Editing a minibinder against Terrelysin

The target is Terrelysin from Aspergillus terreus: MDDSQWVSIHIRDRLAQGNITIRESFLYEGQFHSPEDEKKALTEDDIDQLIIPSEGIGEVCARGRRGSEGWMDLFDGEKKICELHWDNRTKRPSNEFEVIDGDKDYKIECSGWSPQAGPLGHVFIDISAAKKKAAAAAAAK

The starting minibinder is: MSFLEFAEKNPEVKKEVAKALRKYVPNSENMSDDELLEILKEAAKKLSEIDPETYKKKKEQIDAGIAKGNSSKLKYFAMAIVRFYAKQ

The two are predicted to dock like this:
């Protein structure tokens, strides 16, 4: 396979209730693909159909000969959690992964990826309610 | 209508795009939305020269969406464009 640059984004829904969904995925460079089969291309619309239930994990994968760069929005119902951006393009000196405009009601933890040149690798995104919001959600249950 | 013309002529779209661009354009906090759109135009021209095939493909995708009444991904295309400008 000539596509040595890749990213696999694992999104864990640690919210007490509700699904995390993806909206407005956009890939400038590269190709989304199935986590089970890197040769099975997925479209931005396919990614936008992903539903990650409470306590579940969703996986978004991309690769390309020239790397990949993309964005996507994460939602909890109609509430935007954050935007994600990654840059694994071969013309860049290093990899980037960013959580953008995270809503104060959520705790968003990001780990695992490599800033070094080469594949961005596995990114682990853990989304839970912020301390204050988590207490309120527990009381409501 | 191209995505640049669309953003220029639609104030809510211009505002959203400018907000997104301020995340990547250095020293942009004091720039107007119109100044940021001019930067986007310059960056798009440069990107179209440096990476013409990918730029054309993604521009066609965005323009087609706008033609169908969907401009929601325009902000991300704008961000991709100015990241070339900021990284130069």
């Amino acid at each position: 396979m000539d596509d040595s640059q890749w990213v696999s984004i694992h999104i864990r829904d640690r919210l007490a209730q509700g699904n995390i969904t993806i909206r407005e995925s956009f890939l400038y460079e590269g190709q989304f693909h199935s986590p089970e089969d890197e040769k099975k291309a997925l479209t931005e619309d396919d990614i936008d159909q992903l539903i990650i239930p409470s306590e579940g994990i969703g996986e978004v994968c991309a690769r390309g000969r020239r790397g990949s760069e993309g964005w996507m929005d994460l939602f909890d119902g109609e509430k935007k959690i954050c935007e994600l951006h990654w840059d694994n393009r071969t013309k860049r000196p290093s990899n980037e992964f960013e959580v953008i405009d995270g809503d104060k009601d959520y705790k968003i933890e990001c780990s695992g990826w490599s800033p070094q040149a080469g594949p961005l690798g596995h990114v682990f995104i853990d989304i839970s309610a912020a301390k204050k919001k988590a207490a309120a959600a527990a009381a409501a249950k | 209508m191209s995505f640049l013309e669309f953003a220029e002529k639609n104030p809510e779209v211009k505002k959203e795009v400018a907000k997104a661009l301020r995340k990547y354009v250095p020293n942009s906090e004091n720039m107007s939305d119109d100044e940021l759109l001019e930067i986007l135009k310059e960056a798009a021209k440069k990107l179209s020269e440096i990476d013409p095939e990918t730029y054309k493909k993604k521009k066609e995708q965005i323009d087609a969406g706008i033609a169908k009444g969907n401009s929601s991904k325009l902000k991300y295309f704008a961000m991709a464009i100015v990241r070339f400008y900021a990284k130069q």

All structures and outcomes here are computed predictions, not laboratory measurements.

The first step makes the binder edits Y76R, A80F, F84K and Q88R, and predicted binding stays about level. On helix 5, R76 reaches target D45 and D48 instead of the tyrosine's partners W71, D73 and E83, while F80 spreads onto target F26 and E69. Binder K84 and R88 pair with target E69 and E96, respectively. However, the binder shifts and its K23 loses its salt bridges, perhaps cancelling the gains. The starting design remains the current lead.

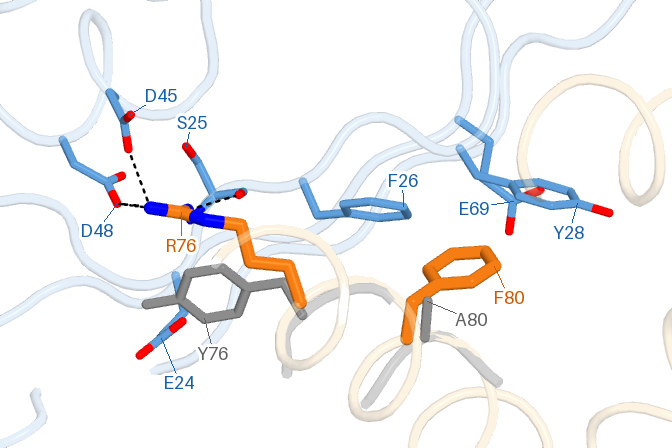
Y76R and A80F near target F26, Y28, D45 and D48, with the old binder overlaid on the new pose, old side chains gray, new ones orange and target residues blue. Throughout, dashed lines are the polar contacts of just the one model drawn; the text follows the consensus of the predictions, so the two can differ.

K57E with Y76R is predicted to boost binding, and both edits are kept. Binder position 57 on helix 4, previously without a steady partner, forms a salt bridge to target R66. This time R76 preserves the tyrosine's packing against target F26 and W71 and forms salt bridges to D73 and E83. Arginine's long stem and positive tip plausibly suit aromatics bordered by acids, though either edit could supply the gain.

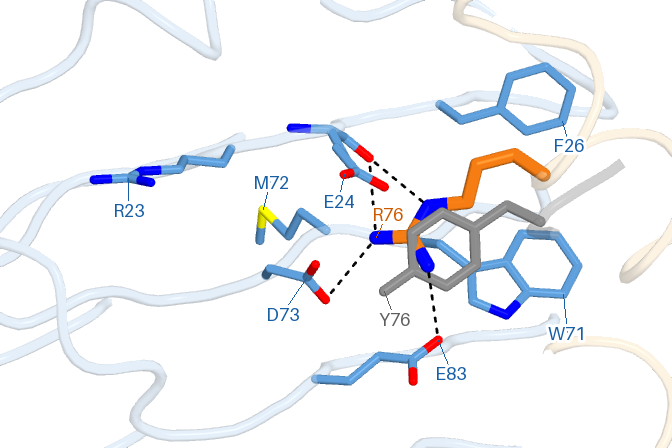
Y76R among target E24, F26, W71, D73 and E83.

F3W and F84G leave computed binding essentially unchanged and are not adopted. Binder position 3 on helix 1 has no steady contact either way, and removing the ring at 84 gives up only a glancing touch on target R89.

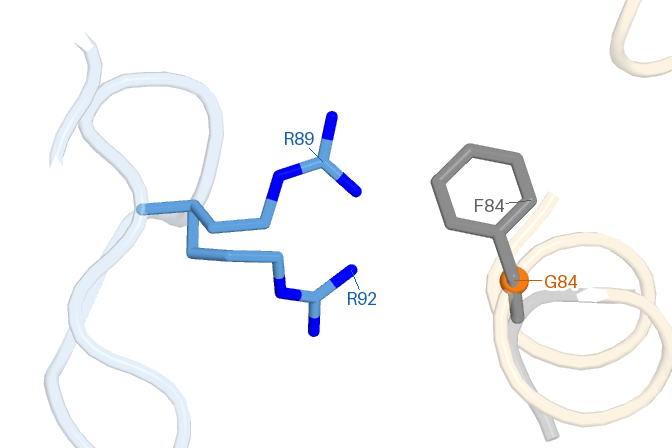
F84G beside target R89 and R92.

Next, T54D, Y55L, E57D and F77Y are computed to be strongly unfavorable. In the current lead, T54 rests against target Y28 and E29 and hydrogen-bonds to E29 and R66. Binder Y55 grazes target Y28, E57 pairs with R66, and F77 covers F26 and Y28. An aspartate beside target E29 might be repelled, but the variant cannot be placed reliably, so its contacts are unknown.

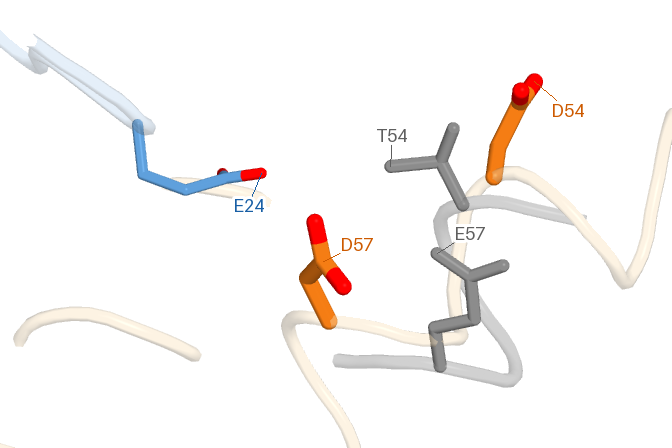
T54D and E57D with target E24, the old binder overlaid on the new pose.

T54Y plus K73F is predicted to diminish binding sharply. Binder K73 on helix 5 normally lies against target F26, hydrogen-bonds to the S25 backbone and pairs with E44. Phenylalanine can make neither polar interaction, and tyrosine may be too large for the threonine's site. Again, no dependable pose emerges to check these ideas.

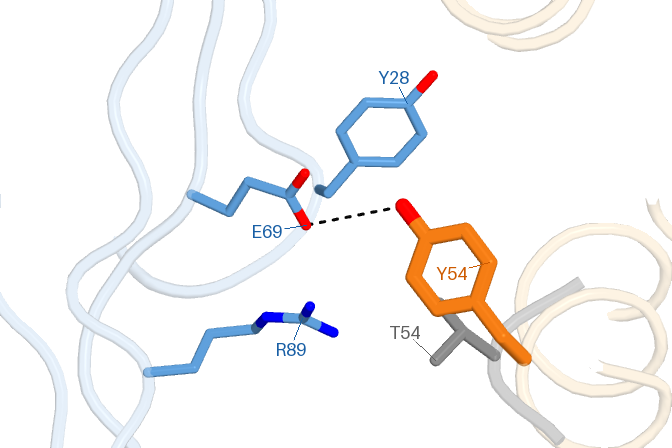
T54Y with target Y28, E69 and R89, the old binder overlaid on the new pose.

Combining D51Q and K73V also greatly diminishes predicted binding. The binder's loop residue D51 hydrogen-bonds to target Y28 and pairs with R89 and K91, whereas neutral glutamine only brushes Y28. Binder V73 just reaches target F26, without the lysine's links to S25 and E44. Losing complementary charges at both sites is a likely cause.

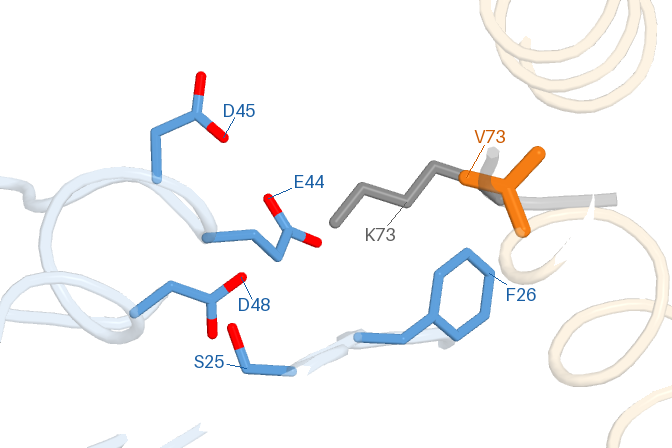
K73V near target S25, F26 and E44.

D51L, K58Y, R76W and F84D together are computed to be highly unfavorable. Binder K58 on helix 4 had lain across target F26 and Y28, bonding to the L27 backbone and E44, while F84 hardly engaged the target. The variant has no trustworthy pose, but removing the salt-bridging charges at binder positions 51, 58 and 76 could explain the loss.

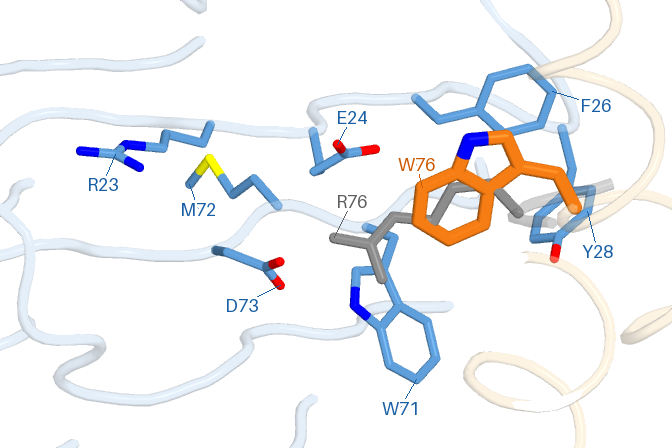
R76W with target E24, F26, W71 and D73.

With D51I, K75Y, M79F and A80L, predicted binding diminishes steeply. The binder docks differently: Y75 meets target Y28 instead of pairing with E24, F79 moves from the edge of W71 to F26 and E44, and L80 leaves Y28 and W71 for E24. Binder I51 holds none of the aspartate's contacts. The bulkier helix 5 face may no longer fit its original site.

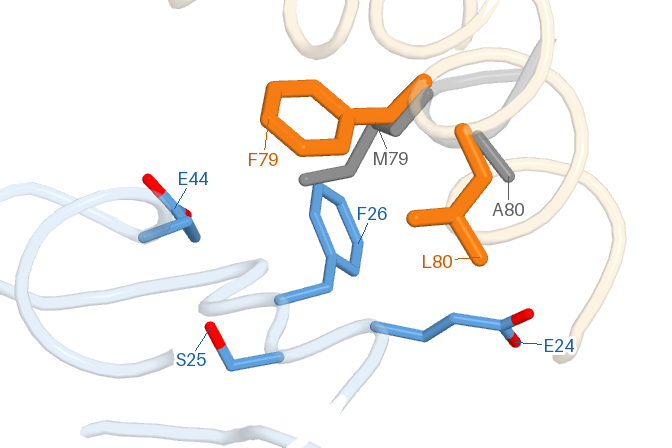
A80L and M79F near target E24, F26 and E44, the old binder overlaid on the new pose.

T54I and R83H are computed to be roughly neutral, so the current lead stands. Binder I54 keeps its packing against target Y28 and E29 without the threonine's hydrogen bonds. On helix 5, H83 trades salt bridges to target E69, E96 and E98 for a hydrogen bond to E69 and packing against W71, still touching H85. Packing may compensate for the lost polar contacts.

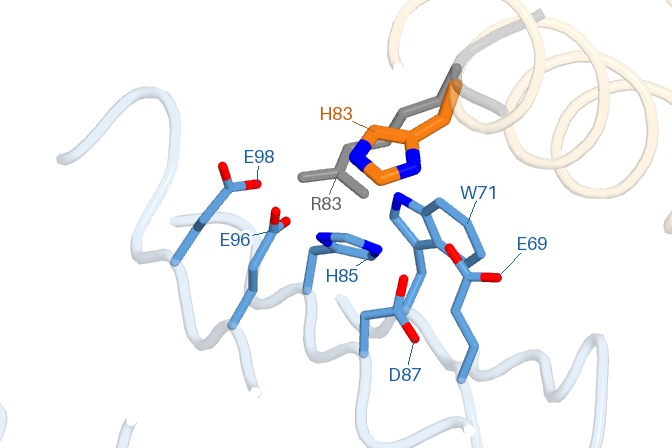
Binder R83H among target E69, W71, H85 and E96.

Modelled binding changes little with D51Y and E53W, and neither is kept. Binder Y51 replaces the aspartate's salt bridges with packing against target Y28 and R89 and hydrogen bonds to E69 and R89. On helix 4, W53 gives up the glutamate's pairing with target R65 and R66. The pose shifts, and the tyrosine's new contacts may offset the losses.

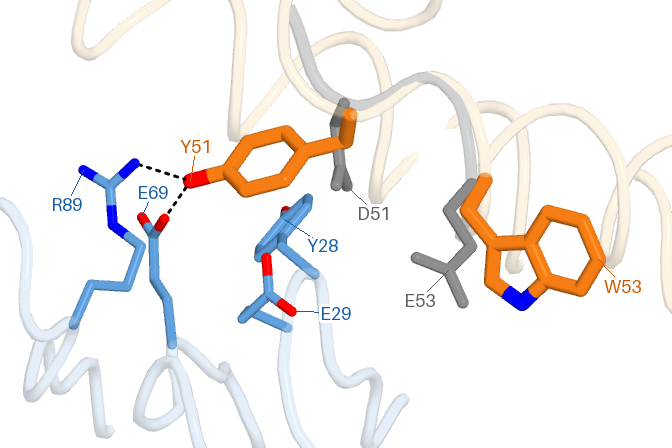
D51Y and E53W with target Y28, E69 and R89, the old binder overlaid on the new pose.

The step to T54A and R76K is computed to be unfavorable. Binder A54 retains only its contact with target Y28. In a shifted pose, K76 leaves target W71, D73 and E83 for E44, D45 and D48, and binder K23 loses its salt bridges. Positive charge at 76 apparently does not guarantee the original arrangement, although the alanine may share the blame.

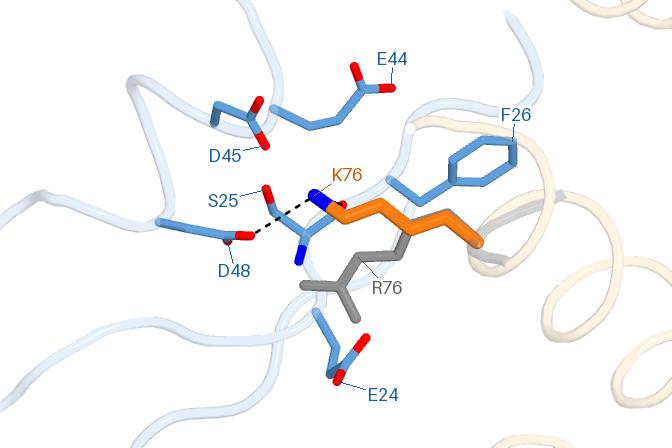
R76K near target F26, E44, D45 and D48, the old binder overlaid on the new pose.

F3W, E49K, D63E and F84G are predicted to boost binding, and all enter the current lead. Binder positions 3, 49 and 63 have no lasting target contact before or after, and G84 skims target R92 where the phenylalanine skimmed R89. Elsewhere, binder M79 settles against target W71, and I81 against Y28. Since F3W and F84G were neutral as a pair, E49K or D63E probably matters, perhaps in combination with them, but the contacts do not show how.

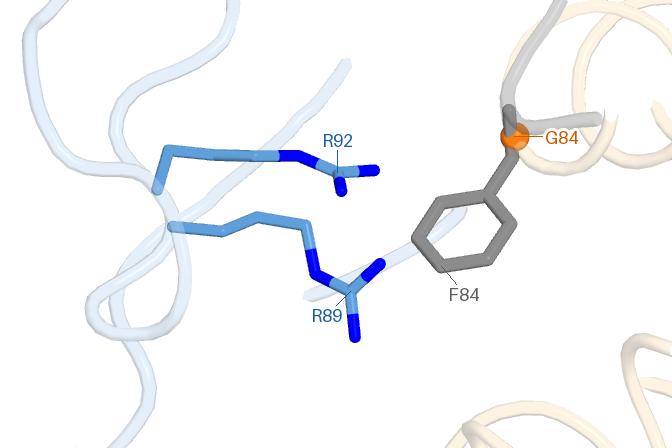
F84G alongside target R89 and R92.

A20G with L47M is computed to be slightly favorable and is carried forward. Binder position 20 on helix 2 still has no steady partner, and M47 on helix 3 only grazes target Y28, as leucine did. The contacts leave this small gain unexplained.

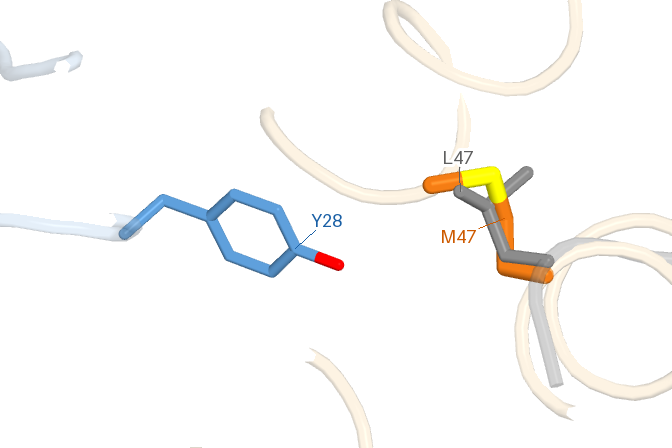
L47M beside target Y28.

K59E and R76N are predicted to diminish binding severely. Neither residue at binder position 59 engages the target. N76 keeps the contacts with target F26 and the E24 backbone but loses W71 and the salt bridges to D73 and E83. That points to arginine's reach and charge, though added negative charge at 59 might also hurt against this acidic surface.

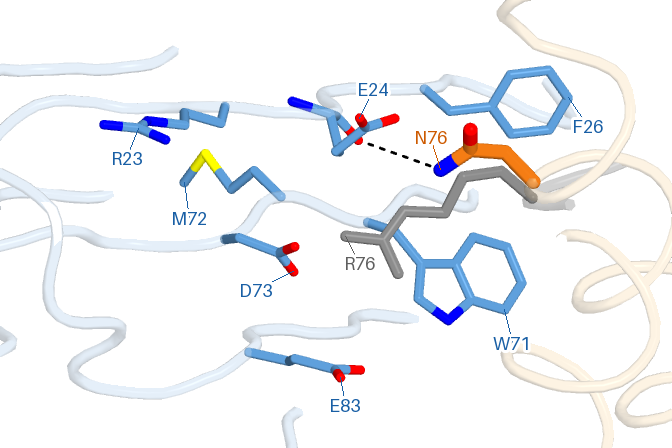
R76N among target E24, F26, W71, D73 and E83.

The pair E57Q and A80M comes out as very unfavorable in the prediction. Binder Q57 loses the salt bridge to target R66. Where A80 sat against target Y28 and W71, methionine also reaches F26, E69 and G70, while binder K23 loses its link to target E83, and Y24 its hydrogen bond to W71. The extra contacts may reflect crowding, but the effects of the two edits cannot be separated.

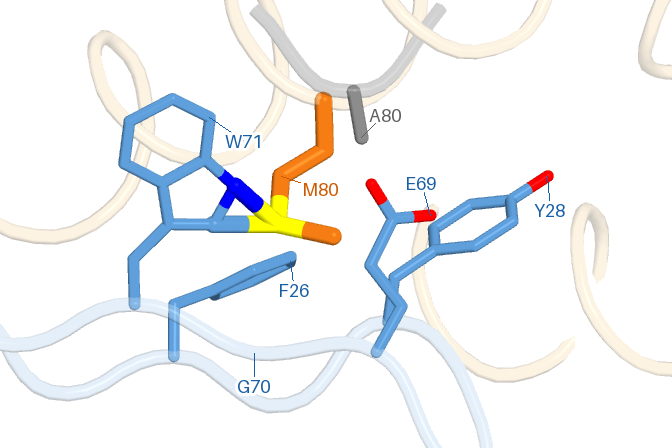
A80M against target F26, Y28, E69, G70 and W71.

S2D, M47A, I81V and A86L make no appreciable difference to predicted binding and are left out. Binder positions 2 and 86 lack steady contacts in either form. A47 loses a marginal touch on target Y28, and V81 loosens its packing against that ring, suggesting that these contacts are secondary.

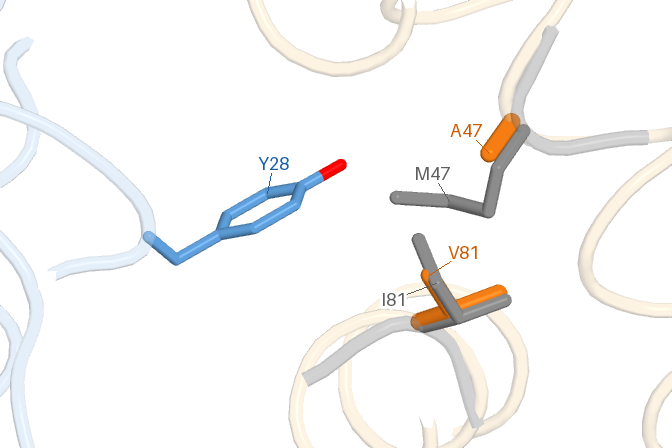
I81V and M47A around target Y28.

K23N with D51Y is predicted to diminish binding. On helix 2, N23 loses the lysine's salt bridges to target E83 and D101. Binder Y51 again exchanges salt bridges for contacts with target Y28, E69 and R89 in a shifted pose. D51Y was tolerated earlier, so suspicion falls on K23N, although the background and accompanying edit differ.

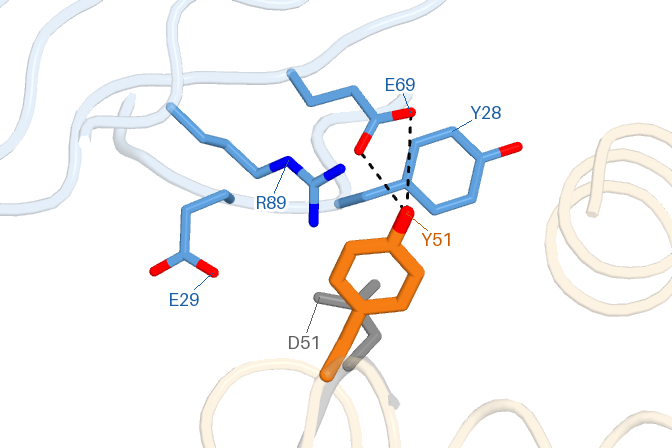
D51Y near target Y28, E69 and R89, the old binder overlaid on the new pose.

The best design overall carries F3W, A20G, L47M, E49K, K57E, D63E, Y76R and F84G. Together they are predicted to boost binding greatly over the start, with a confidently modelled interface.

Its sequence is: MSWLEFAEKNPEVKKEVAKGLRKYVPNSENMSDDELLEILKEAAKKMSKIDPETYKEKKEQIEAGIAKGNSSKLKRFAMAIVRGYAKQ

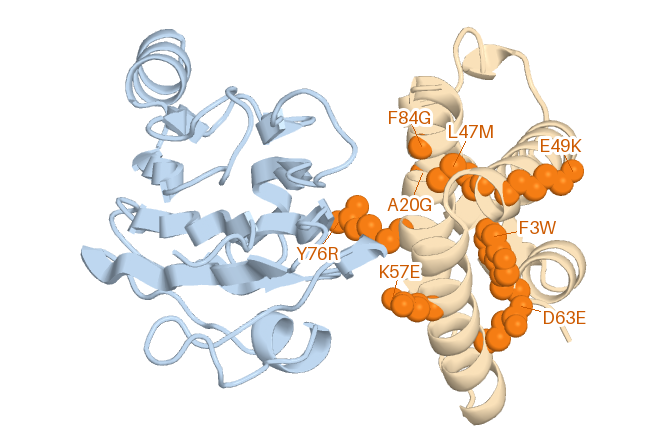
The final complex, with the target pale blue, the binder pale orange and side chains that differ from the start as orange spheres.

The predictions favor a binder that covers target F26, Y28 and W71 while matching the charges around them. Binder F77, M79 and a small A80 provide the hydrophobic face. Lysines at 58 and 73 combine packing with bonds to the target backbone and E44, and arginine at 76 spans the aromatics to reach target D73 and E83. Around the edge, binder K23 pairs with target E83 and D101, D51 with R89 and K91, and E57 with R66, while T54 sits against Y28 and E29.

Some alternatives that preserve packing appear tolerated, including binder I54, H83 and Y51. The predictions argue against removing the positive charges at binder positions 23, 58, 73 and 76, shortening R76, or giving up the acid at 51 or 57 without replacement contacts. Bulk at 80 looks risky too: leucine and methionine accompany large losses, although phenylalanine appears in a neutral step. Because every step combines edits, these preferences for individual positions remain inferences.